# Design review: a minibinder for a Pseudomonadota ATP-binding protein

The target, an ATP-binding protein from Pseudomonadota (possibly a single domain of it): MNTRSRLLAALALLTLSAAGPGAHAADAPAMARDGVLVTPAGMTLYTFDKDPADATRSMCNGPCANNWPPLAADKSAAPTGDWKPIARDDGGMQWSYKGKPLYTWSKDQKPGDRSGDGMNGVWHTAAP

The starting binder, 63 residues long: MSVEELVNRAYDLVKRLDGKDFTRLYNELSDLFMKYDQGELDDDGVDALRRIIREAEALLRRQ

The predicted pose of the binder on its target:
Amino acid sequence: MNTRSRLLAALALLTLSAAGPGAHAADAPAMARDGVLVTPAGMTLYTFDKDPADATRSMCNGPCANNWPPLAADKSAAPTGDWKPIARDDGGMQWSYKGKPLYTWSKDQKPGDRSGDGMNGVWHTAAP
Amino acid sequence: MSVEELVNRAYDLVKRLDGKDFTRLYNELSDLFMKYDQGELDDDGVDALRRIIREAEALLRRQ
């Protein structure tokens, strides 16, 4: 005696996550490690006390920027969360985090070095 | 005053300046510091440190 099985199509529930792929995880310029921000390569990031709050520009240019290379942002970078790109005087772009432009220290040699912390009384490791 | 003391004094004064006076002197000092740190600061560089100190002191008196 044949009992008719009803075809239940396997409905692959495509729950489209509304999180846009152009957002921030792939584009995050830095991560937190051991209480400080670091580049994806693990190099420590710093803030400069002479940069204004909610900076739209950097006060560290020319020779200063040779010593403290800016965390470069792509020309096409868009703001994402606490990250904002700012224009530099030389025409490049720099990432800021929570309104603070970010830099590396040219004298740090390897991931985990923090030799720039406290430099000249105006450089500090960047907090997440 | 040793060169190290001159460098420390120059930074201590210059960080108290604001605006374009800060930017100009801090950039000069940044270049001299890297020469000092690399063992490449000559007598002209030491004289520049002393000039920066004098200039920063004068500017701070005007602020």

The site on the target combined helical residues Pro63, Cys64 and Asn67, strand residues Phe48 and Trp123, and loops carrying Lys50, Met59, Trp105, Lys107 and Met119 through Val122. The binder met it mainly with helix 2, joined by helix 1 and the connecting loop. All structures and binding effects here were computed, not measured.

Each step tested a substitution against the baseline, the best design up to that point.

## Helix 1 and helix 2 around the site

Step 1 was Lys15Tyr, in helix 1. The lysine lay against target Val122, and its backbone hydrogen-bonded to target Lys50. In predicted binding, the substitution made the binder inferior to the baseline. No reliable bound structure emerged, though a rigid ring may have fitted less well than a flexible chain.

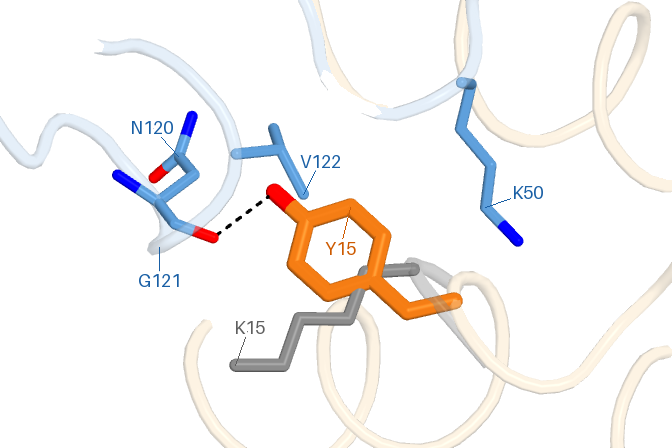
Lys15Tyr, with the old side chain gray, the new one orange, and target Lys50, Asn120, Gly121 and Val122 blue. These views use one predicted model apiece and draw its polar contacts as dashes; the text follows the consensus of the predictions, so the two can differ.

Step 2, Asn27Phe, replaced a helix 2 residue that touched target Pro63 and hydrogen-bonded to the backbone of Cys64. Predicted binding dropped sharply. The variant could not be placed with confidence; the phenyl ring, unable to form that bond, was perhaps also too bulky.

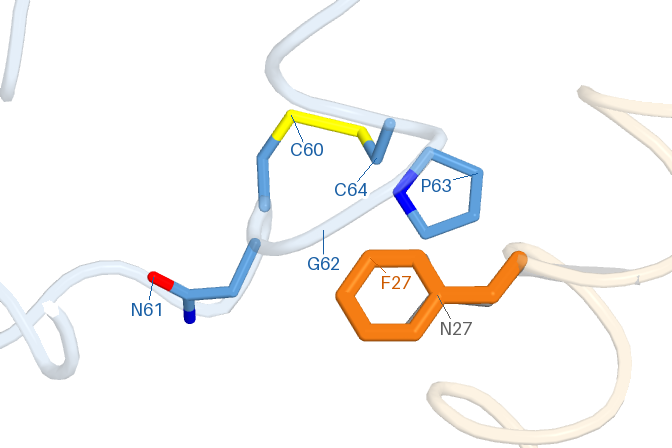
Asn27Phe laid onto the baseline pose, beside target Cys60 through Cys64.

Step 3, Phe33Leu, changed a ring that rested on target Trp105 and Met119. The computed result was a large loss relative to the baseline. Its contacts were uncertain, but leucine probably lacked the reach and flat surface of the ring.

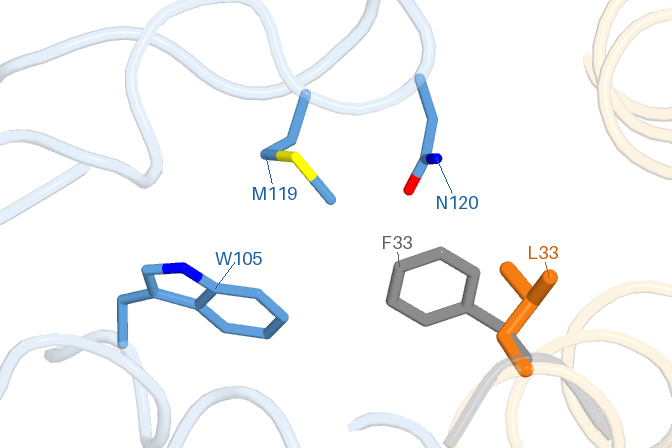
Phe33Leu laid onto the baseline pose, with target Trp105, Met119 and Asn120.

Step 4, Lys15Glu, reversed the charge of the residue next to target Lys50 and Val122. This presumably made the binder inferior to the baseline, as predicted binding fell. No dependable pose was found, so nothing suggested that an acid here could pair usefully with target Lys50.

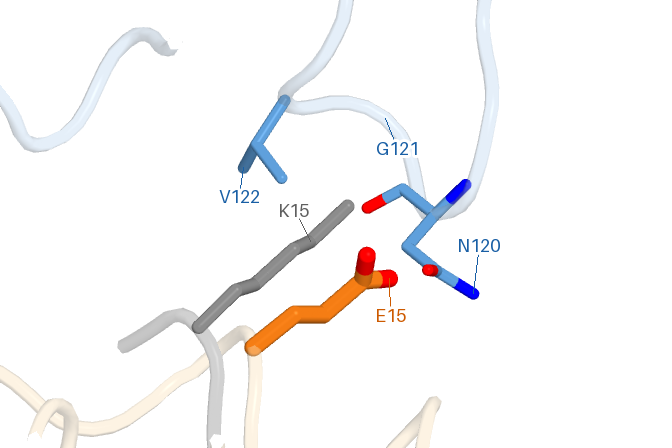
Lys15Glu beside target Asn120, Gly121 and Val122.

## The connecting loop and the target's strands

Step 5 was Leu17Trp, in the binder's loop, where leucine engaged target Lys50 through a backbone hydrogen bond. Modelled binding fell steeply, and the complex was poorly defined. Since the original contact was through the backbone, the large indole may have disturbed the loop's shape.

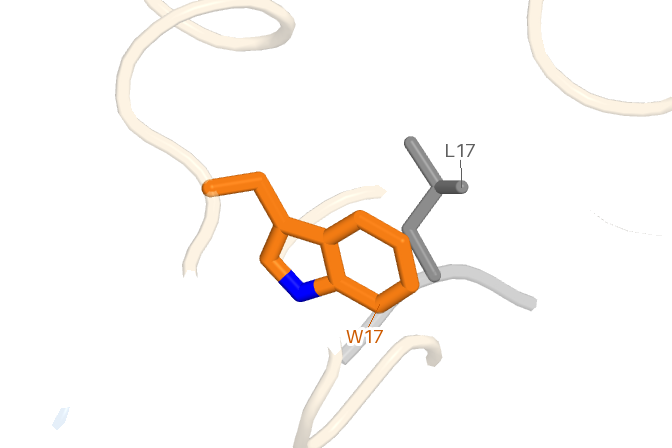
Leu17Trp laid onto the baseline pose, with no target residue near enough to draw.

Step 6, Tyr26Ser, removed a ring that sat against target Phe48, Cys64 and Val122 while the residue hydrogen-bonded to Asn120 and Trp123. The prediction was a heavy loss, with no trustworthy placement. Serine kept a hydroxyl but was probably too short to reach those partners or fill the space.

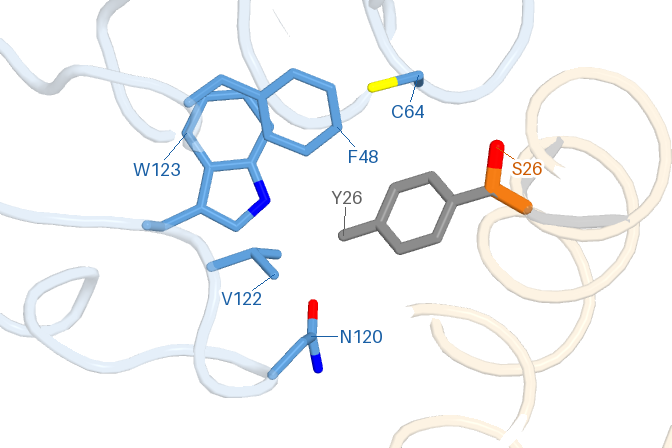
Tyr26Ser laid onto the baseline pose, with target Phe48, Cys64, Asn120, Val122 and Trp123.

## Near Trp105 and Pro63, and outside the contact face

Step 7, Asp37Leu, replaced the binder's salt-bridge partner for target Lys107. For binding, the variant was predicted to be far superior, and it became the baseline. Leu37 settled against target Trp105, as did binder Met34, while Phe33 left Trp105 and Tyr26 lost its hydrogen bond to target Asn120. Covering the indole with nonpolar side chains was likely worth more than a salt bridge competing with water.

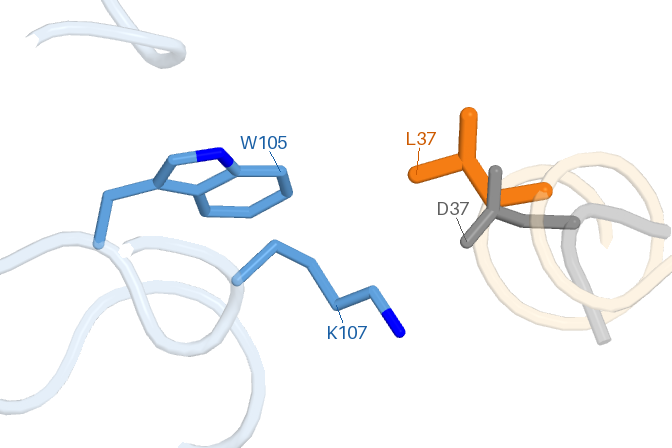
Asp37Leu with target Trp105 and Lys107.

Step 8, Asp31Gly, removed a side chain that leaned on target Pro63. Expected binding dropped far below the new baseline. Glycine only grazed the proline, and its flexibility may also have loosened helix 2.

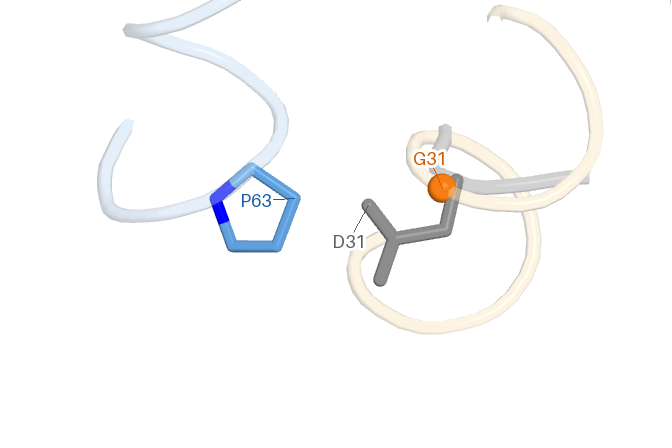
Asp31Gly next to target Pro63.

Step 9, Asn8Asp, changed a helix 1 residue with no persistent target contact. The result was a predicted gain, and the substitution was carried forward with Leu37. The aspartate made no lasting contact either, so the contacts did not explain the gain; an effect on charge or helix stability was possible.

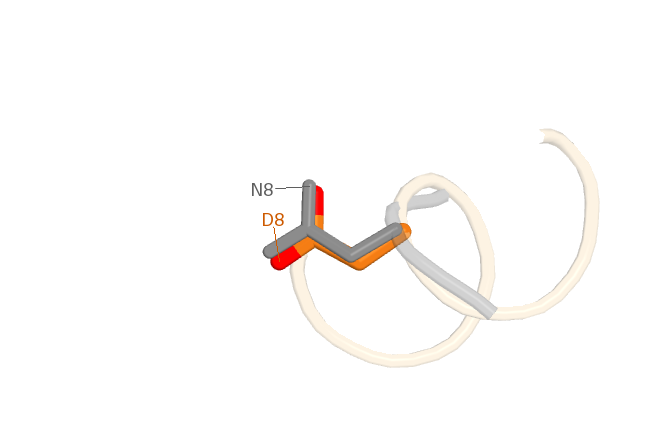
Asn8Asp, with no target residue close enough to show.

Step 10, Ser30Gln, lengthened a residue that touched target Pro63 and made a backbone hydrogen bond to Asn67. The substitution left the binder far inferior in modelled binding. Glutamine kept those interactions and added contact with target Cys64 and another hydrogen bond to Asn67, but binder Met34 came away from target Trp105. The longer side chain may have shifted the helix at the expense of more valuable packing.

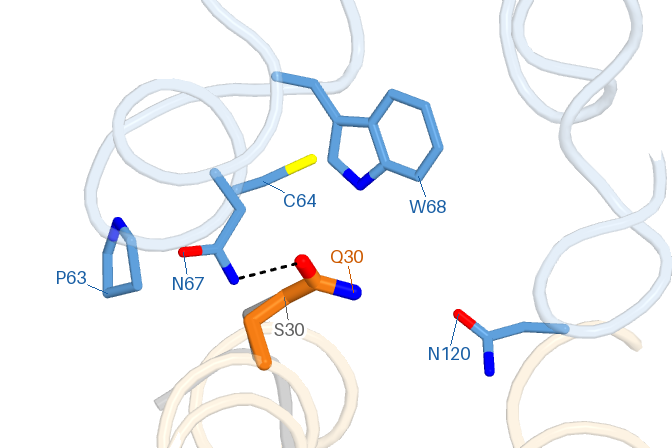
Ser30Gln among target Pro63, Cys64, Asn67, Trp68 and Asn120.

Step 11, Leu37Lys, put a positive charge where leucine covered target Trp105. Predicted binding plunged, and no clear bound arrangement remained. Repulsion from target Lys107 may have contributed, and with aspartate also ranking below leucine, the position appeared to prefer a nonpolar side chain.

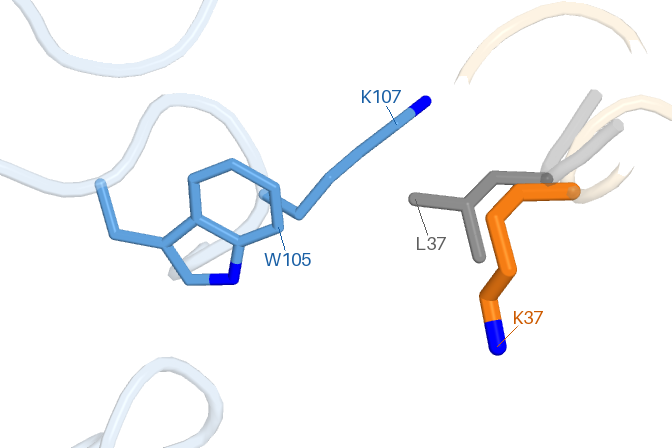
Leu37Lys with target Trp105 and Lys107.

## Around Lys50, Phe48 and Trp123

Step 12, Lys15Ile, returned to the lysine that touched target Val122 and bonded through its backbone to Lys50. The computed outcome was a large loss. Isoleucine preserved both interactions, leaving the loss unexplained by contacts. Tyrosine, glutamate and isoleucine all removed a positive charge, which may have mattered here.

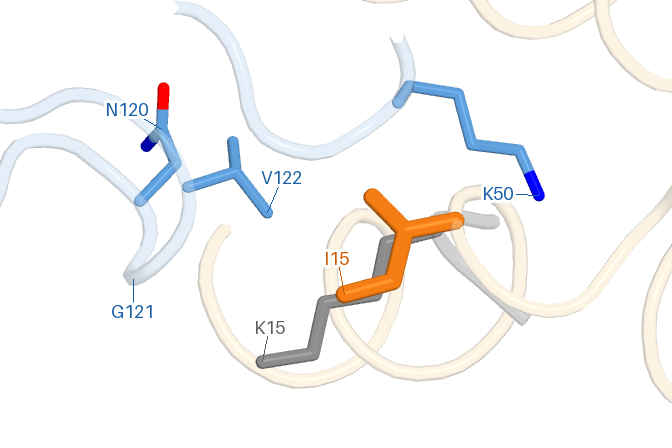
Lys15Ile beside target Lys50, Asn120, Gly121 and Val122.

Step 13 was Tyr26Glu. In this baseline, the tyrosine lay against target Phe48 and Cys64 and hydrogen-bonded to Trp123. The variant was predicted to be a far inferior binder. Its position on the target was unresolved, but burying a charge among those nonpolar groups would likely be costly.

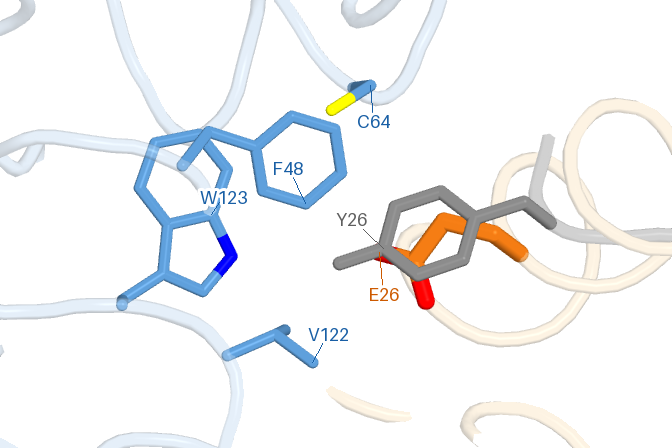
Tyr26Glu with target Phe48, Cys64, Val122 and Trp123.

Step 14, Tyr26Met, offered the same target residues a flexible, nonpolar side chain. Computed binding dropped steeply, with no convincing pose. Together with serine and glutamate, this suggested that neither polarity nor hydrophobicity alone could replace a ring bearing a hydroxyl.

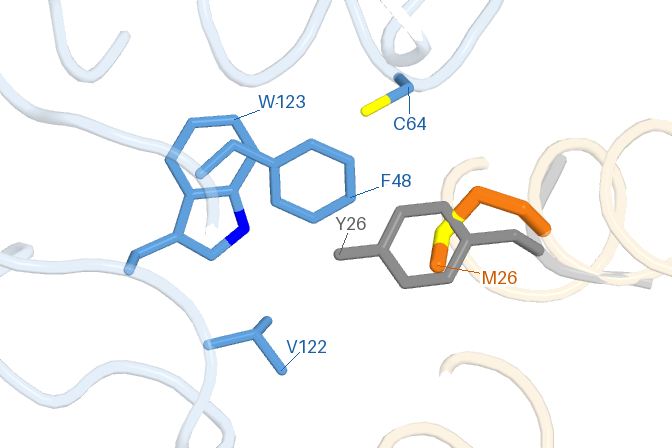
Tyr26Met with target Phe48, Cys64, Val122 and Trp123.

Step 15, Leu17Tyr, changed the loop residue whose backbone bonded to target Lys50. The prediction showed a large loss and left the new contacts uncertain. As with tryptophan, an aromatic ring may not have supported the loop conformation that leucine did.

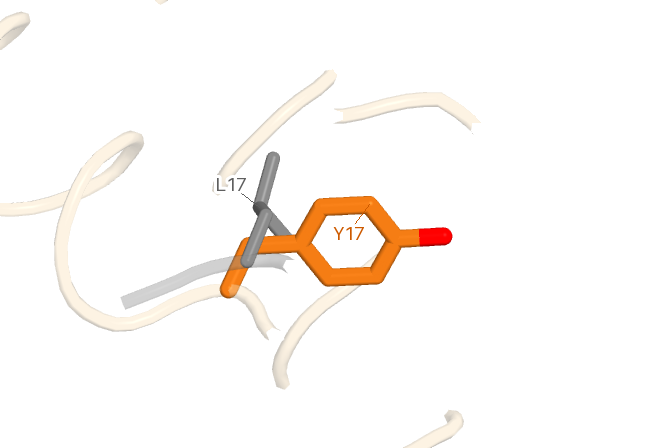
Leu17Tyr laid onto the baseline pose, with no target residue within drawing distance.

Step 16, Phe22Val, shrank a side chain nestled against target Phe48, Lys50 and Met59. This made the binder far inferior in expected binding, and it could not be reliably positioned. Valine was probably too short to span that patch, and its branching is less suited to a helix.

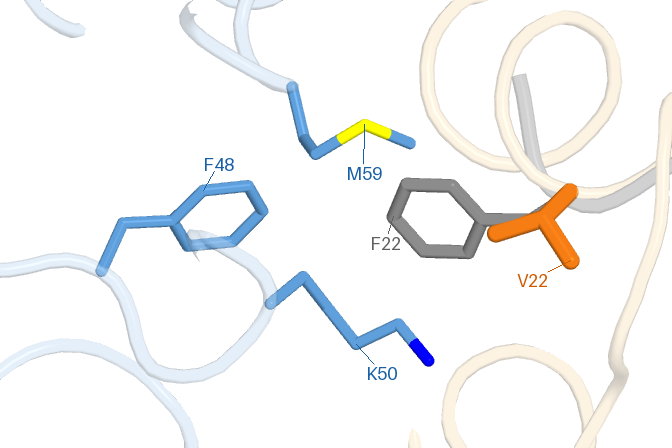
Phe22Val laid onto the baseline pose, with target Phe48, Lys50 and Met59.

## Helix 2 along Asn67 and Pro63

Step 17, Met34Leu, altered a residue lying across target Asn67, Trp105 and Lys107. The modelled result was a major loss, without a well-defined complex. Methionine's longer, unbranched chain may have reached between those residues in a way leucine could not.

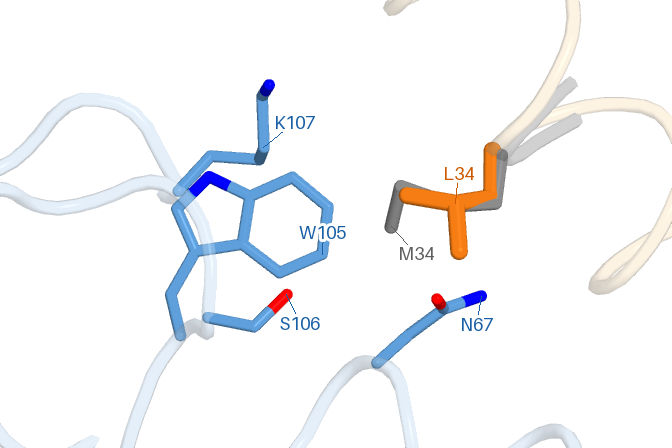
Met34Leu among target Asn67, Trp105, Ser106 and Lys107.

Step 18, Asp31Val, replaced the aspartate resting on target Pro63. Predicted binding rose strongly, and the substitution was kept. Valine touched the same proline, presumably matching its nonpolar ring better than a carboxylate did. That reading also fitted glycine, which had offered almost no surface.

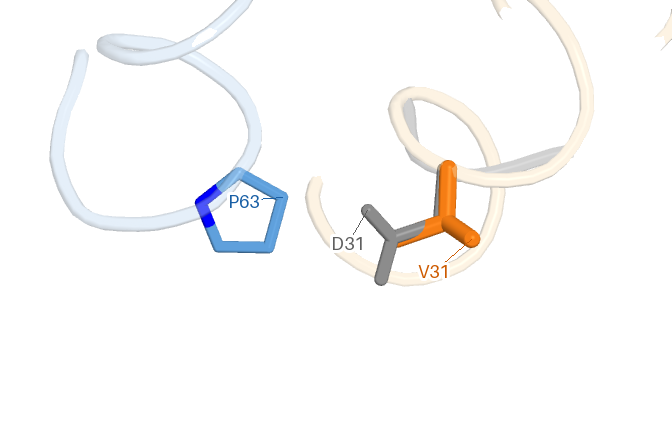
Asp31Val next to target Pro63.

## The interface as a whole

The best design was Asn8Asp + Asp31Val + Asp37Leu, which had a confidently modelled interface and was predicted to bind far better than the start.

Its sequence: MSVEELVDRAYDLVKRLDGKDFTRLYNELSVLFMKYLQGELDDDGVDALRRIIREAEALLRRQ

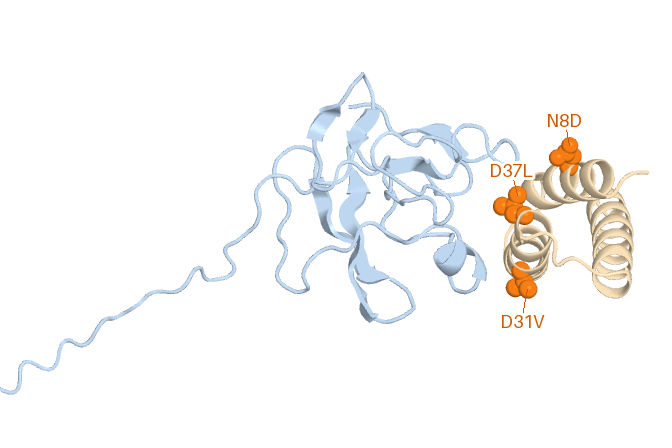
The final complex, with the target pale blue, the binder pale orange and the side chains changed from the start as orange spheres.

The predictions favored an interface carried by binder helix 2: phenylalanine at 22 against target Phe48, Lys50 and Met59; tyrosine at 26 on Phe48 and Cys64, bonded to Trp123; and phenylalanine at 33 by Met119 and Asn120. They favored nonpolar cover for target Pro63, from Val31, and for target Trp105, from Met34 and Leu37, even at the price of a salt bridge. Compact polar residues were preferred at binder positions 27 and 30. Elsewhere in the binder, Lys15 and Leu17 outranked every replacement tried and held target Lys50 through their backbones, alongside a salt bridge from Asp18, which was never varied. Asp8 was favored without any steady contact.

The predictions argued against replacing the binder's rings at 22, 26 and 33 with nonaromatic residues, adding bulk at 17, 27 or 30, or placing glycine at 31, leucine at 34 or a charge at 37. Extra contacts alone, as Ser30Gln showed, did not ensure better predicted binding.